The target was the hydrogenase maturation factor HypA from a Thorarchaeota archaeon.

Target sequence: MHEFSAACSIVDAALEGAKGHDIKRITSVNIDLGEFTFLIPEQLAFNFEIASQNTILEGAELKISPVKGRLLCSECGYEGEVEPDPDVPEQIAMFAPMKCPKCGSSATEITGGKEFVITNIEAEVAT

Starting nanobody, numbered sequentially: QVQLVESGGGLVQAGGSLRLSCAASGRGFIIYNMGWFRQAPGKEREFVAAINWNDGSTYYADSVKGRFTISRDNAKNTVYLQMNSLKPEDTAVYYCAAKILERDGFKFTPRDYWGQGTQVTVSS

The two are predicted to dock like this:
């Protein structure tokens, strides 16, 4: 399951970030999550709960800030939001260029929605 | 940073078989999907087959259903394409492709990787 592997990576990154600090436990992790990562927020949060067990993240909240897809079309000049096409199988969509929602051209660039980053970690420090 | 290394291409007579392999190597990455595309001379690159890395679900182009089988070895980060009952129209350069998530600190970067391609030639 994609979300479980991603959740484990979030836990690993948070644990690495806590090294060298006297941290008692981590209480929350904030991430920005773009639509074009194709990670489902609810599934990611569920798998984070599982992956955080028996670590200093156990019981921590995964706070997900969704980021809308954005596209620039070089043919017609459209610049704006775009959504992934739910009818295209992920296995095909992963390598096809997004079509412009205004003109249908494949001459496009995704300018937002690929974010996957921990933006904040809240923790209880010792003493 | 990930490298895809393809192998197994070659020349085969119609009705024959070939097995393509593609291994992903590197560190700090998660494979989401791997698959195969092909491009014949003068044609656009077309989808052949793909496999979801975690649950093993597969998807095939209509032109290869029943003849080609995609599979994976999770331990070796390797995808395979078993090509049976090959036809002259299967002649193409076959490209391995992968959707991969790479970690660098607190940033996780989705990346699409392509192999260099391997030639498959099916003689009549």
């Amino acid at each position: 399951m994609h979300e479980f592997s991603a959740a484990c990576s979030i836990v690993d990154a948070a644990l690495e970030g806590a090294k060298g600090h006297d941290i008692k436990r981590i209480t929350s992790v904030n991430i920005d999550l773009g639509e074009f990562t194709f990670l489902i927020p609810e599934q990611l949060a569920f798998n984070f709960e599982i992956a955080s067990q028996n670590t200093i993240l156990e019981g921590a909240e995964l706070k997900i800030s969704p980021v809308k897809g954005r596209l620039l079309c070089s043919e017609c000049g459209y610049e704006g939001e775009v959504e992934p096409d739910p009818d295209v199988p992920e296995q095909i969509a992963m390598f096809a260029p997004m079509k412009c929602p205004k003109c249908g051209s494949s001459a496009t660039e995704i300018t937002g929605g690929k974010e996957f980053v921990i933006t904040n970690i809240e923790a209880e420090v010792a003493t | 940073q990930v490298q895809l290394v393809e192998s197994g291409g070659g020349l085969v007579q119609a009705g024959g078989s070939l097995r393509l392999s593609c291994a992903a190597s590197g560190r700090g990455f998660i494979i989401y999907n791997m698959g195969w595309f092909r491009q014949a001379p003068g044609k656009e690159r077309e989808f052949v087959a793909a496999i979801n890395w975690n649950d093993g679900s597969t998807y095939y182009a209509d032109s290869v259903k029943g003849r080609f089988t995609i599979s994976r070895d999770n331990a070796k980060n390797t995808v395979y394409l078993q090509m049976n009952s090959l036809k002259p129209e299967d002649t193409a350069v076959y490209y391995c492709a992968a959707k991969i998530l790479e970690r660098d600190g607190f940033k996780f970067t989705p990346r699409d990787y392509w192999g260099q391609g391997t030639q498959v030639t099916v003689s009549s």

All structures and binding effects here were computed and should not be read as experimental findings.

## Tyr32→Leu

Binder Tyr32, in CDR1, rested against target His2. The Tyr32→Leu variant probably bound about as strongly as the parent, which was retained. Leucine still touched target His2, hydrogen-bonded to it through its own backbone and reached Met94, so an aromatic ring seemed dispensable in this parent.

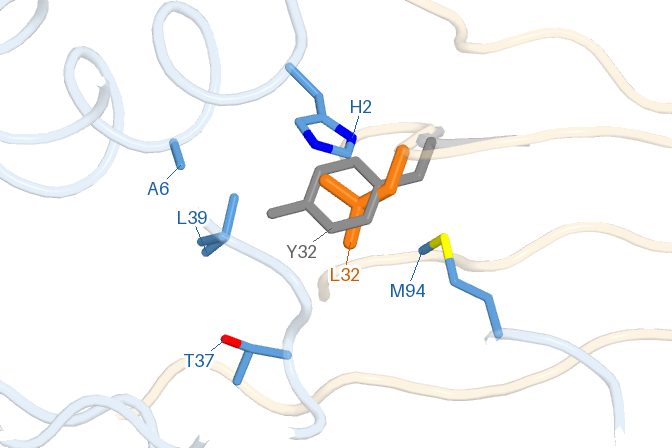
Tyr32→Leu near target His2 and Met94, with the old side chain gray, the new one orange and target residues blue. Here and below, any dashes link polar atoms that lie close in one sampled model; a bond that most other predictions lack is treated as absent in the text.

## Phe106→Leu/Phe108→Leu

In CDR3, Phe106 lay against target Ala13, Gly17, Ile118 and Ile121, and Phe108 against Ser9, Ile10, Phe116 and Ile118. Their backbones hydrogen-bonded to those of target Ile118 and Phe116, respectively. With both mutations, binding was expected to decrease relative to the parent. No reliable pose emerged. Leucines may have underfilled this hydrophobic surface between helix and strand, though neither mutation could be blamed individually.

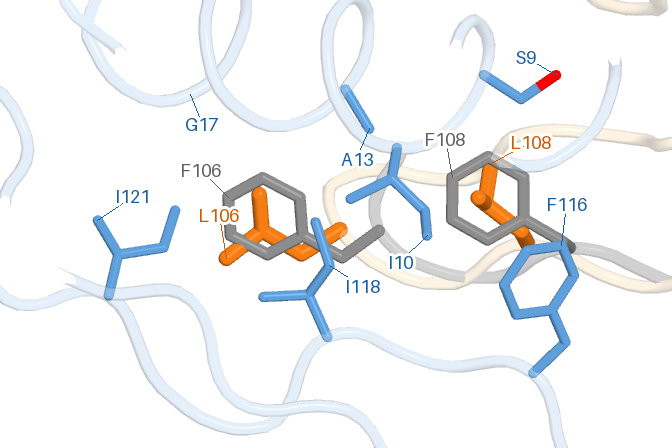
Phe106→Leu/Phe108→Leu beside target Ile10, Ala13, Phe116 and Ile118.

## Phe108→Trp

Here only Phe108, spanning the target's helix and strand, was mutated. Phe108→Trp likely favored complex formation, and the variant became the parent. Tryptophan kept the old contacts, extended to target Ala13 and Val117, and hydrogen-bonded to Ser9. The indole presumably suited this site by combining a broader nonpolar face with an NH donor. Binder Tyr32 also gained a hydrogen bond to the backbone of target Thr37, and Pro110 met target Lys114.

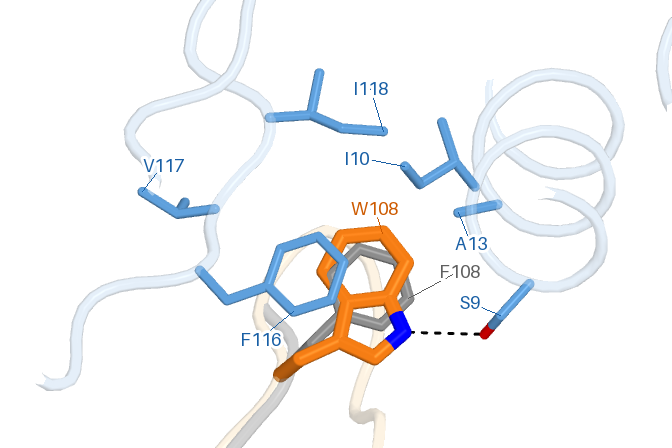
Phe108→Trp among target Ser9, Ile10, Ala13 and Phe116.

## Lys99→Arg/Arg103→Ile

In CDR3, Lys99 touched target Met94 and hydrogen-bonded to its backbone, while Arg103 touched target Ala13 and formed a salt bridge with Glu16. Predicted affinity after these mutations stood far below the parent's, and the binder could not be placed with confidence. Isoleucine could not make that salt bridge, and arginine may have fitted poorly in place of lysine, but the two effects were not separated.

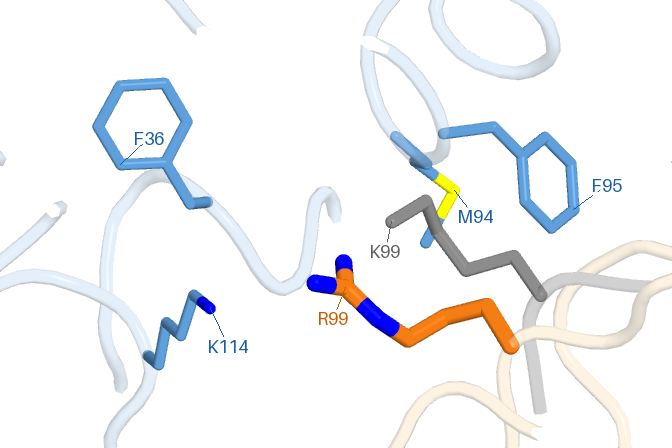
Lys99→Arg near target Met94 and Phe95.

## Asn33→Ile/Trp108→Phe

CDR1 Asn33 touched target Met94, and Trp108 held its hydrogen bond to target Ser9. When introduced together, these mutations were predicted to impair binding. Ile33 added contacts with target Gln91 and Phe95, but Phe108 gave up Ala13, Val117 and the Ser9 bond, and Tyr32 lost its bond to target Thr37. Undoing the earlier gain was a plausible cause, leaving isoleucine's own effect uncertain.

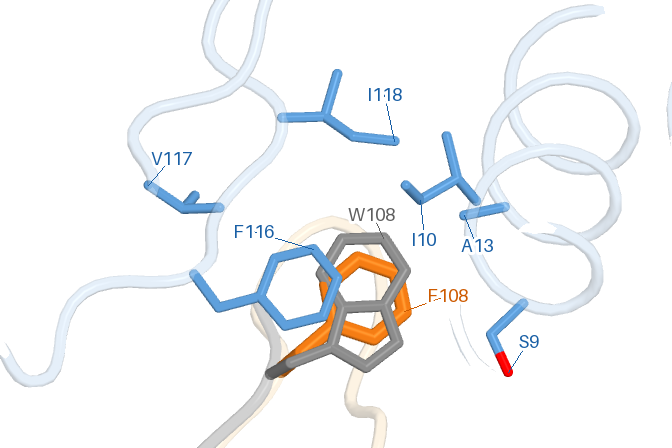
Trp108→Phe beside target Ser9, Ala13 and Val117.

## Ser57→Leu/Pro110→Leu

Ser57 in CDR2 only grazed target Gln91, and Pro110 in CDR3 leaned on target Lys114. According to the structural model, this pair greatly increased binding, and both mutations were carried forward. Leu57 found no lasting contact, whereas Leu110 settled against target Phe38 and formed a backbone hydrogen bond with Lys114. Replacing proline frees a backbone NH, which may have extended CDR3's pairing along the target strand. The contacts pointed to position 110, although neither mutation was tested alone.

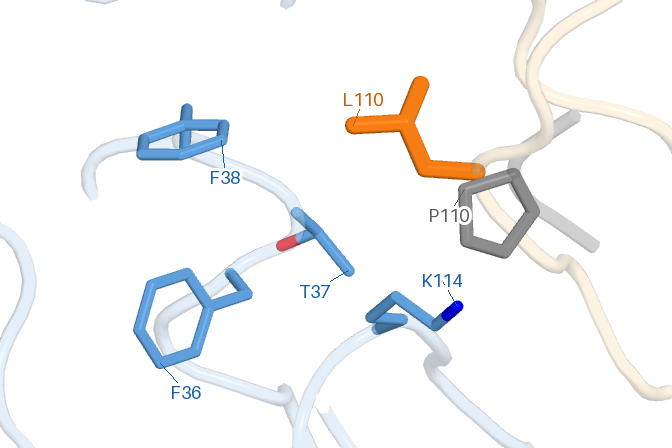
Pro110→Leu near target Phe38 and Lys114.

## Phe106→Tyr

Phe106 now sat on target Ala13, Ile118 and Ile121. The Phe106→Tyr variant probably bound about as well as the parent and was not adopted. Tyrosine preserved these contacts and the backbone bond to target Ile118, and also touched Gly17. The ring apparently did the work, with the hydroxyl merely tolerated.

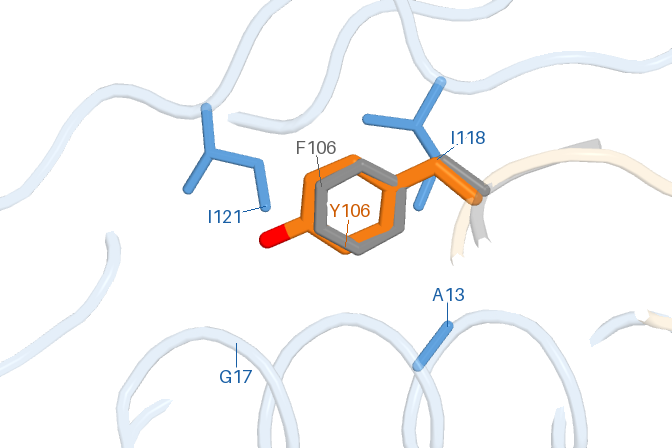
Phe106→Tyr among target Ala13, Gly17, Ile118 and Ile121.

## Leu101→Ile

CDR3 Leu101 rested on target Phe116. After Leu101→Ile, binding was expected to fall far below the parent's. Isoleucine still touched that ring, and contacts appeared elsewhere, but binder Leu110 lost target Phe38. Branching closer to the backbone may have disturbed the loop, though the contacts did not explain so large a drop.

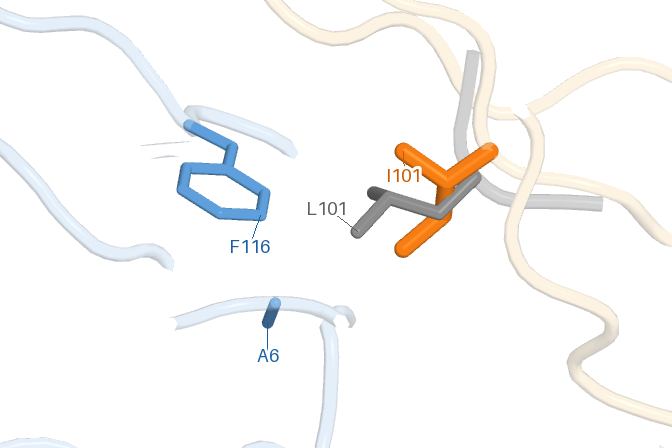
Leu101→Ile beside target Ala6 and Phe116.

## Leu110→Phe

Leu110 touched target Phe38 and was bonded to the Lys114 backbone. Leu110→Phe likely disfavored complex formation. Phenylalanine lost both interactions and simply lay against target Lys114, suggesting that the rigid ring was too bulky to sit where leucine had.

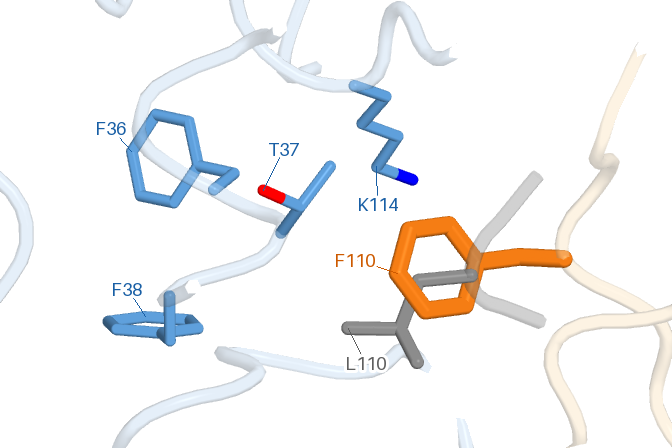
Leu110→Phe near target Phe38 and Lys114.

## Trp108→Phe

In this parent, Trp108 covered target Ser9, Ile10, Ala13, Phe116 and Ile118. Computed affinity after Trp108→Phe stood below the parent's. The smaller ring lost Ile10, Ala13, Ile118 and the Ser9 hydrogen bond, and a new salt bridge between binder Lys107 and target Glu115 evidently did not compensate. This lone reversion supported the value of the indole.

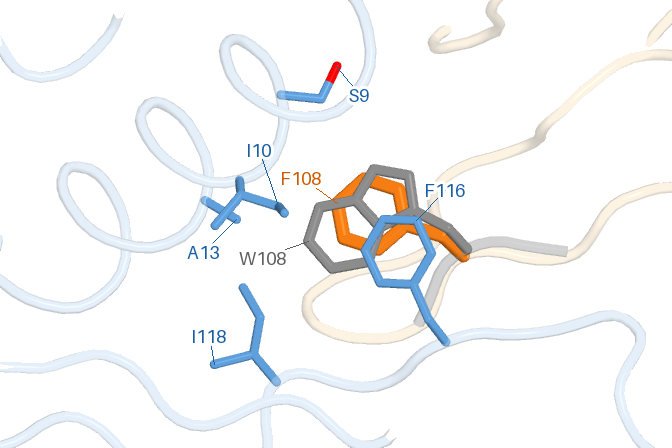
Trp108→Phe among target Ser9, Ile10, Ala13, Phe116 and Ile118.

## Tyr32→Phe/Trp108→Phe

Tyr32 touched target His2 and hydrogen-bonded to the Thr37 backbone, while Trp108 bonded to target Ser9. Introducing both phenylalanines was predicted to impair binding severely. Both side-chain hydrogen bonds disappeared, although Phe32 reached target Leu39 and Met94. The drop exceeded that for Trp108→Phe alone, implying that the tyrosine hydroxyl mattered. Its bond had been absent from the starting design, which might explain why leucine was tolerated then.

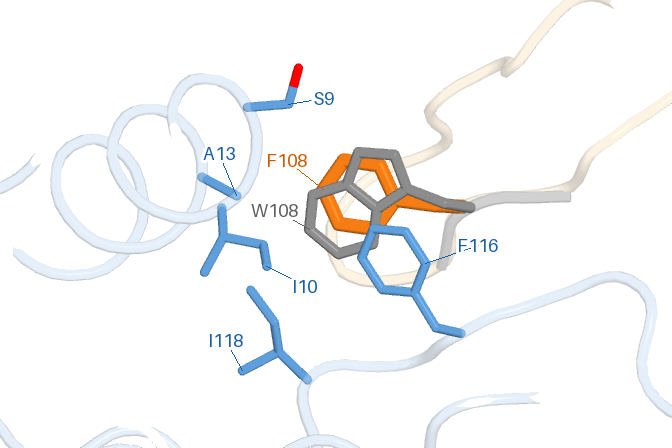
Trp108→Phe near target Ser9 and Phe116.

## Asn33→Val/Trp108→Phe

Asn33 lay against target Met94, and Trp108 against the target's helix and strand. In the structural model, this pair left binding essentially unchanged, so the parent stayed. Phe108 again lost the Ser9 bond, while Val33 moved onto target Ala93 and Phe95 and neighboring contacts rearranged. Since Trp108→Phe alone was predicted to weaken binding, valine may have offset it through nonpolar packing. It was never tested alongside Trp108.

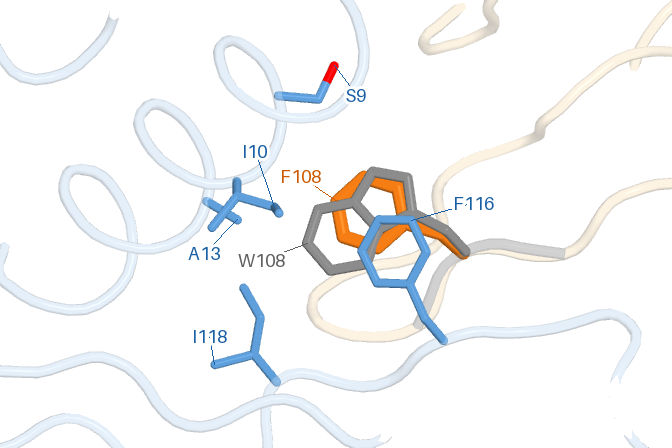
Trp108→Phe beside target Ser9, Ile10 and Phe116.

## Phe106→Lys

The Phe106 ring covered target Ala13, Ile118 and Ile121. The Phe106→Lys variant probably bound far less strongly than the parent. It yielded no dependable pose, but a flexible, charged side chain would be a poor match for a hydrophobic patch that had accepted both phenylalanine and tyrosine.

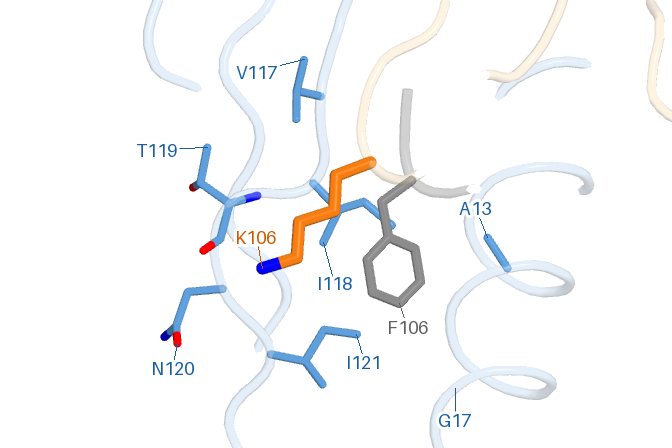
Phe106→Lys near target Ala13, Ile118 and Ile121, with the variant laid onto the parent's pose.

## Asn52→Tyr

CDR2 Asn52 touched target Gln91. With Asn52→Tyr, binding was expected to decrease sharply relative to the parent. The binder shifted on the target, and tyrosine met target His2 instead. The original arrangement may have had no room for the large ring.

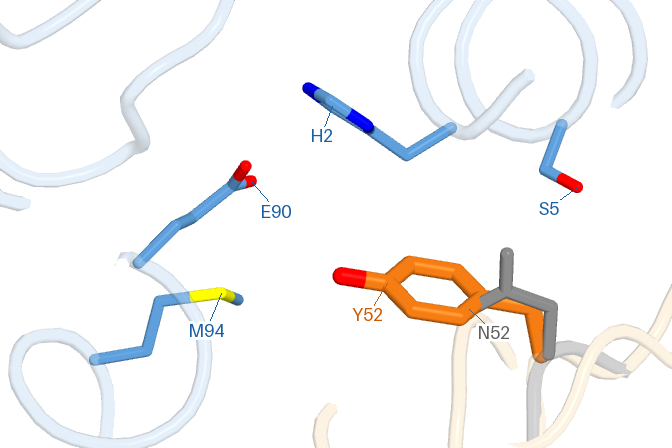
Asn52→Tyr near target His2, with the parent laid onto the new pose.

## Asp55→Glu

CDR2 Asp55 made no consistent contact with the target. Asp55→Glu likely left complex formation about the same and was not kept. The longer side chain reached target Met1, but binder Asn52 lost target Gln91 and binder Asn54 lost target His2. Keeping the charge at this peripheral position seemed to change little overall.

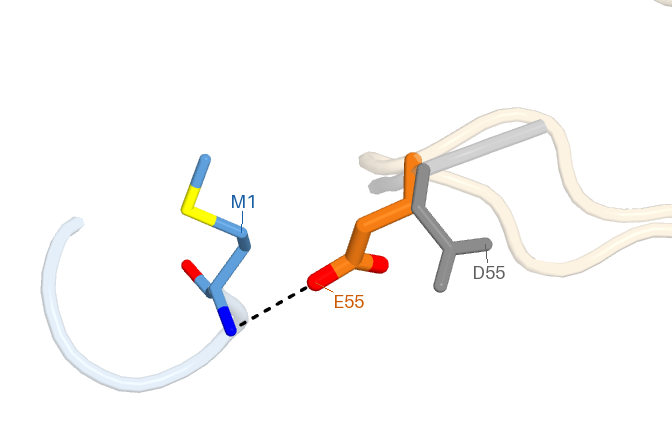
Asp55→Glu beside target Met1.

## Tyr32→Trp

Tyr32 lay on target His2 and bonded to the Thr37 backbone. Predicted affinity after Tyr32→Trp stood below the parent's. Tryptophan kept His2 and added target Leu39 and Met94, but the Thr37 bond vanished and binder Leu110 lost target Phe38. As with phenylalanine, extra packing apparently could not replace the hydroxyl.

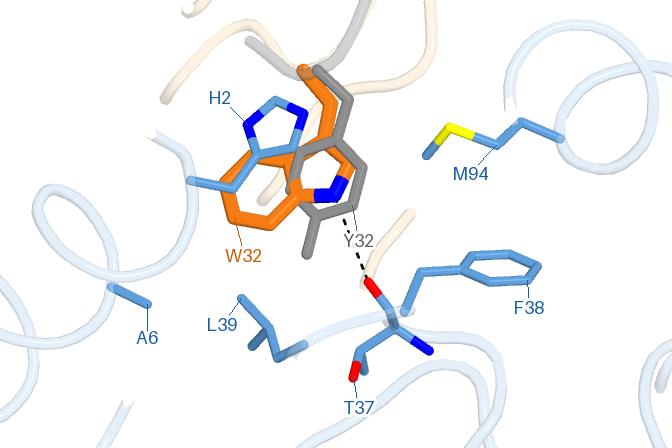
Tyr32→Trp among target His2, Thr37, Leu39 and Met94.

## What the predictions favored

The best design carried Ser57→Leu/Phe108→Trp/Pro110→Leu and was predicted to bind far better than the starting nanobody, with a confidently modelled interface.

Final sequence: QVQLVESGGGLVQAGGSLRLSCAASGRGFIIYNMGWFRQAPGKEREFVAAINWNDGLTYYADSVKGRFTISRDNAKNTVYLQMNSLKPEDTAVYYCAAKILERDGFKWTLRDYWGQGTQVTVSS

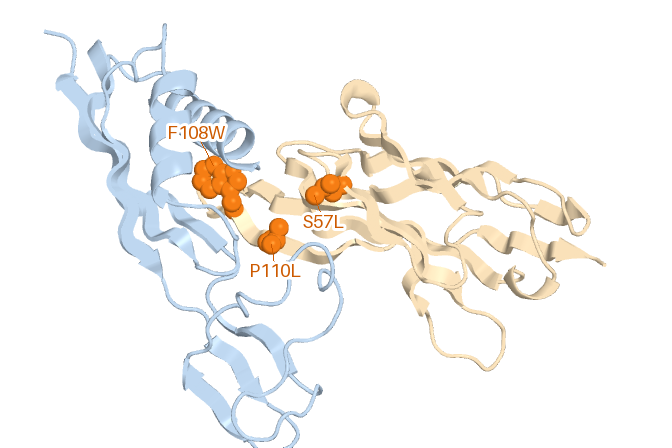
The final complex, with the target pale blue, the binder pale orange and side chains differing from the start shown as orange spheres.

The predictions favored a CDR3 that paired its backbone with target Lys114, Phe116 and Ile118 while covering the hydrophobic surface beside the helix. That called for phenylalanine or tyrosine at binder position 106, tryptophan at 108 to reach target Ser9, and leucine at 101 and 110, against target Phe116 and Phe38. Around this core, the models preferred Tyr32 for its bond to target Thr37 and the compact Asn52 beside target Gln91. Lys99 and Arg103, which engaged target Met94 and Glu16, seemed worth keeping, though they were only mutated together.

The changes to avoid were lysine at 106, leucines at both 106 and 108, isoleucine at 101, bulky rings at 52 or 110, and, once Tyr32 had formed its hydrogen bond, replacements that removed its hydroxyl.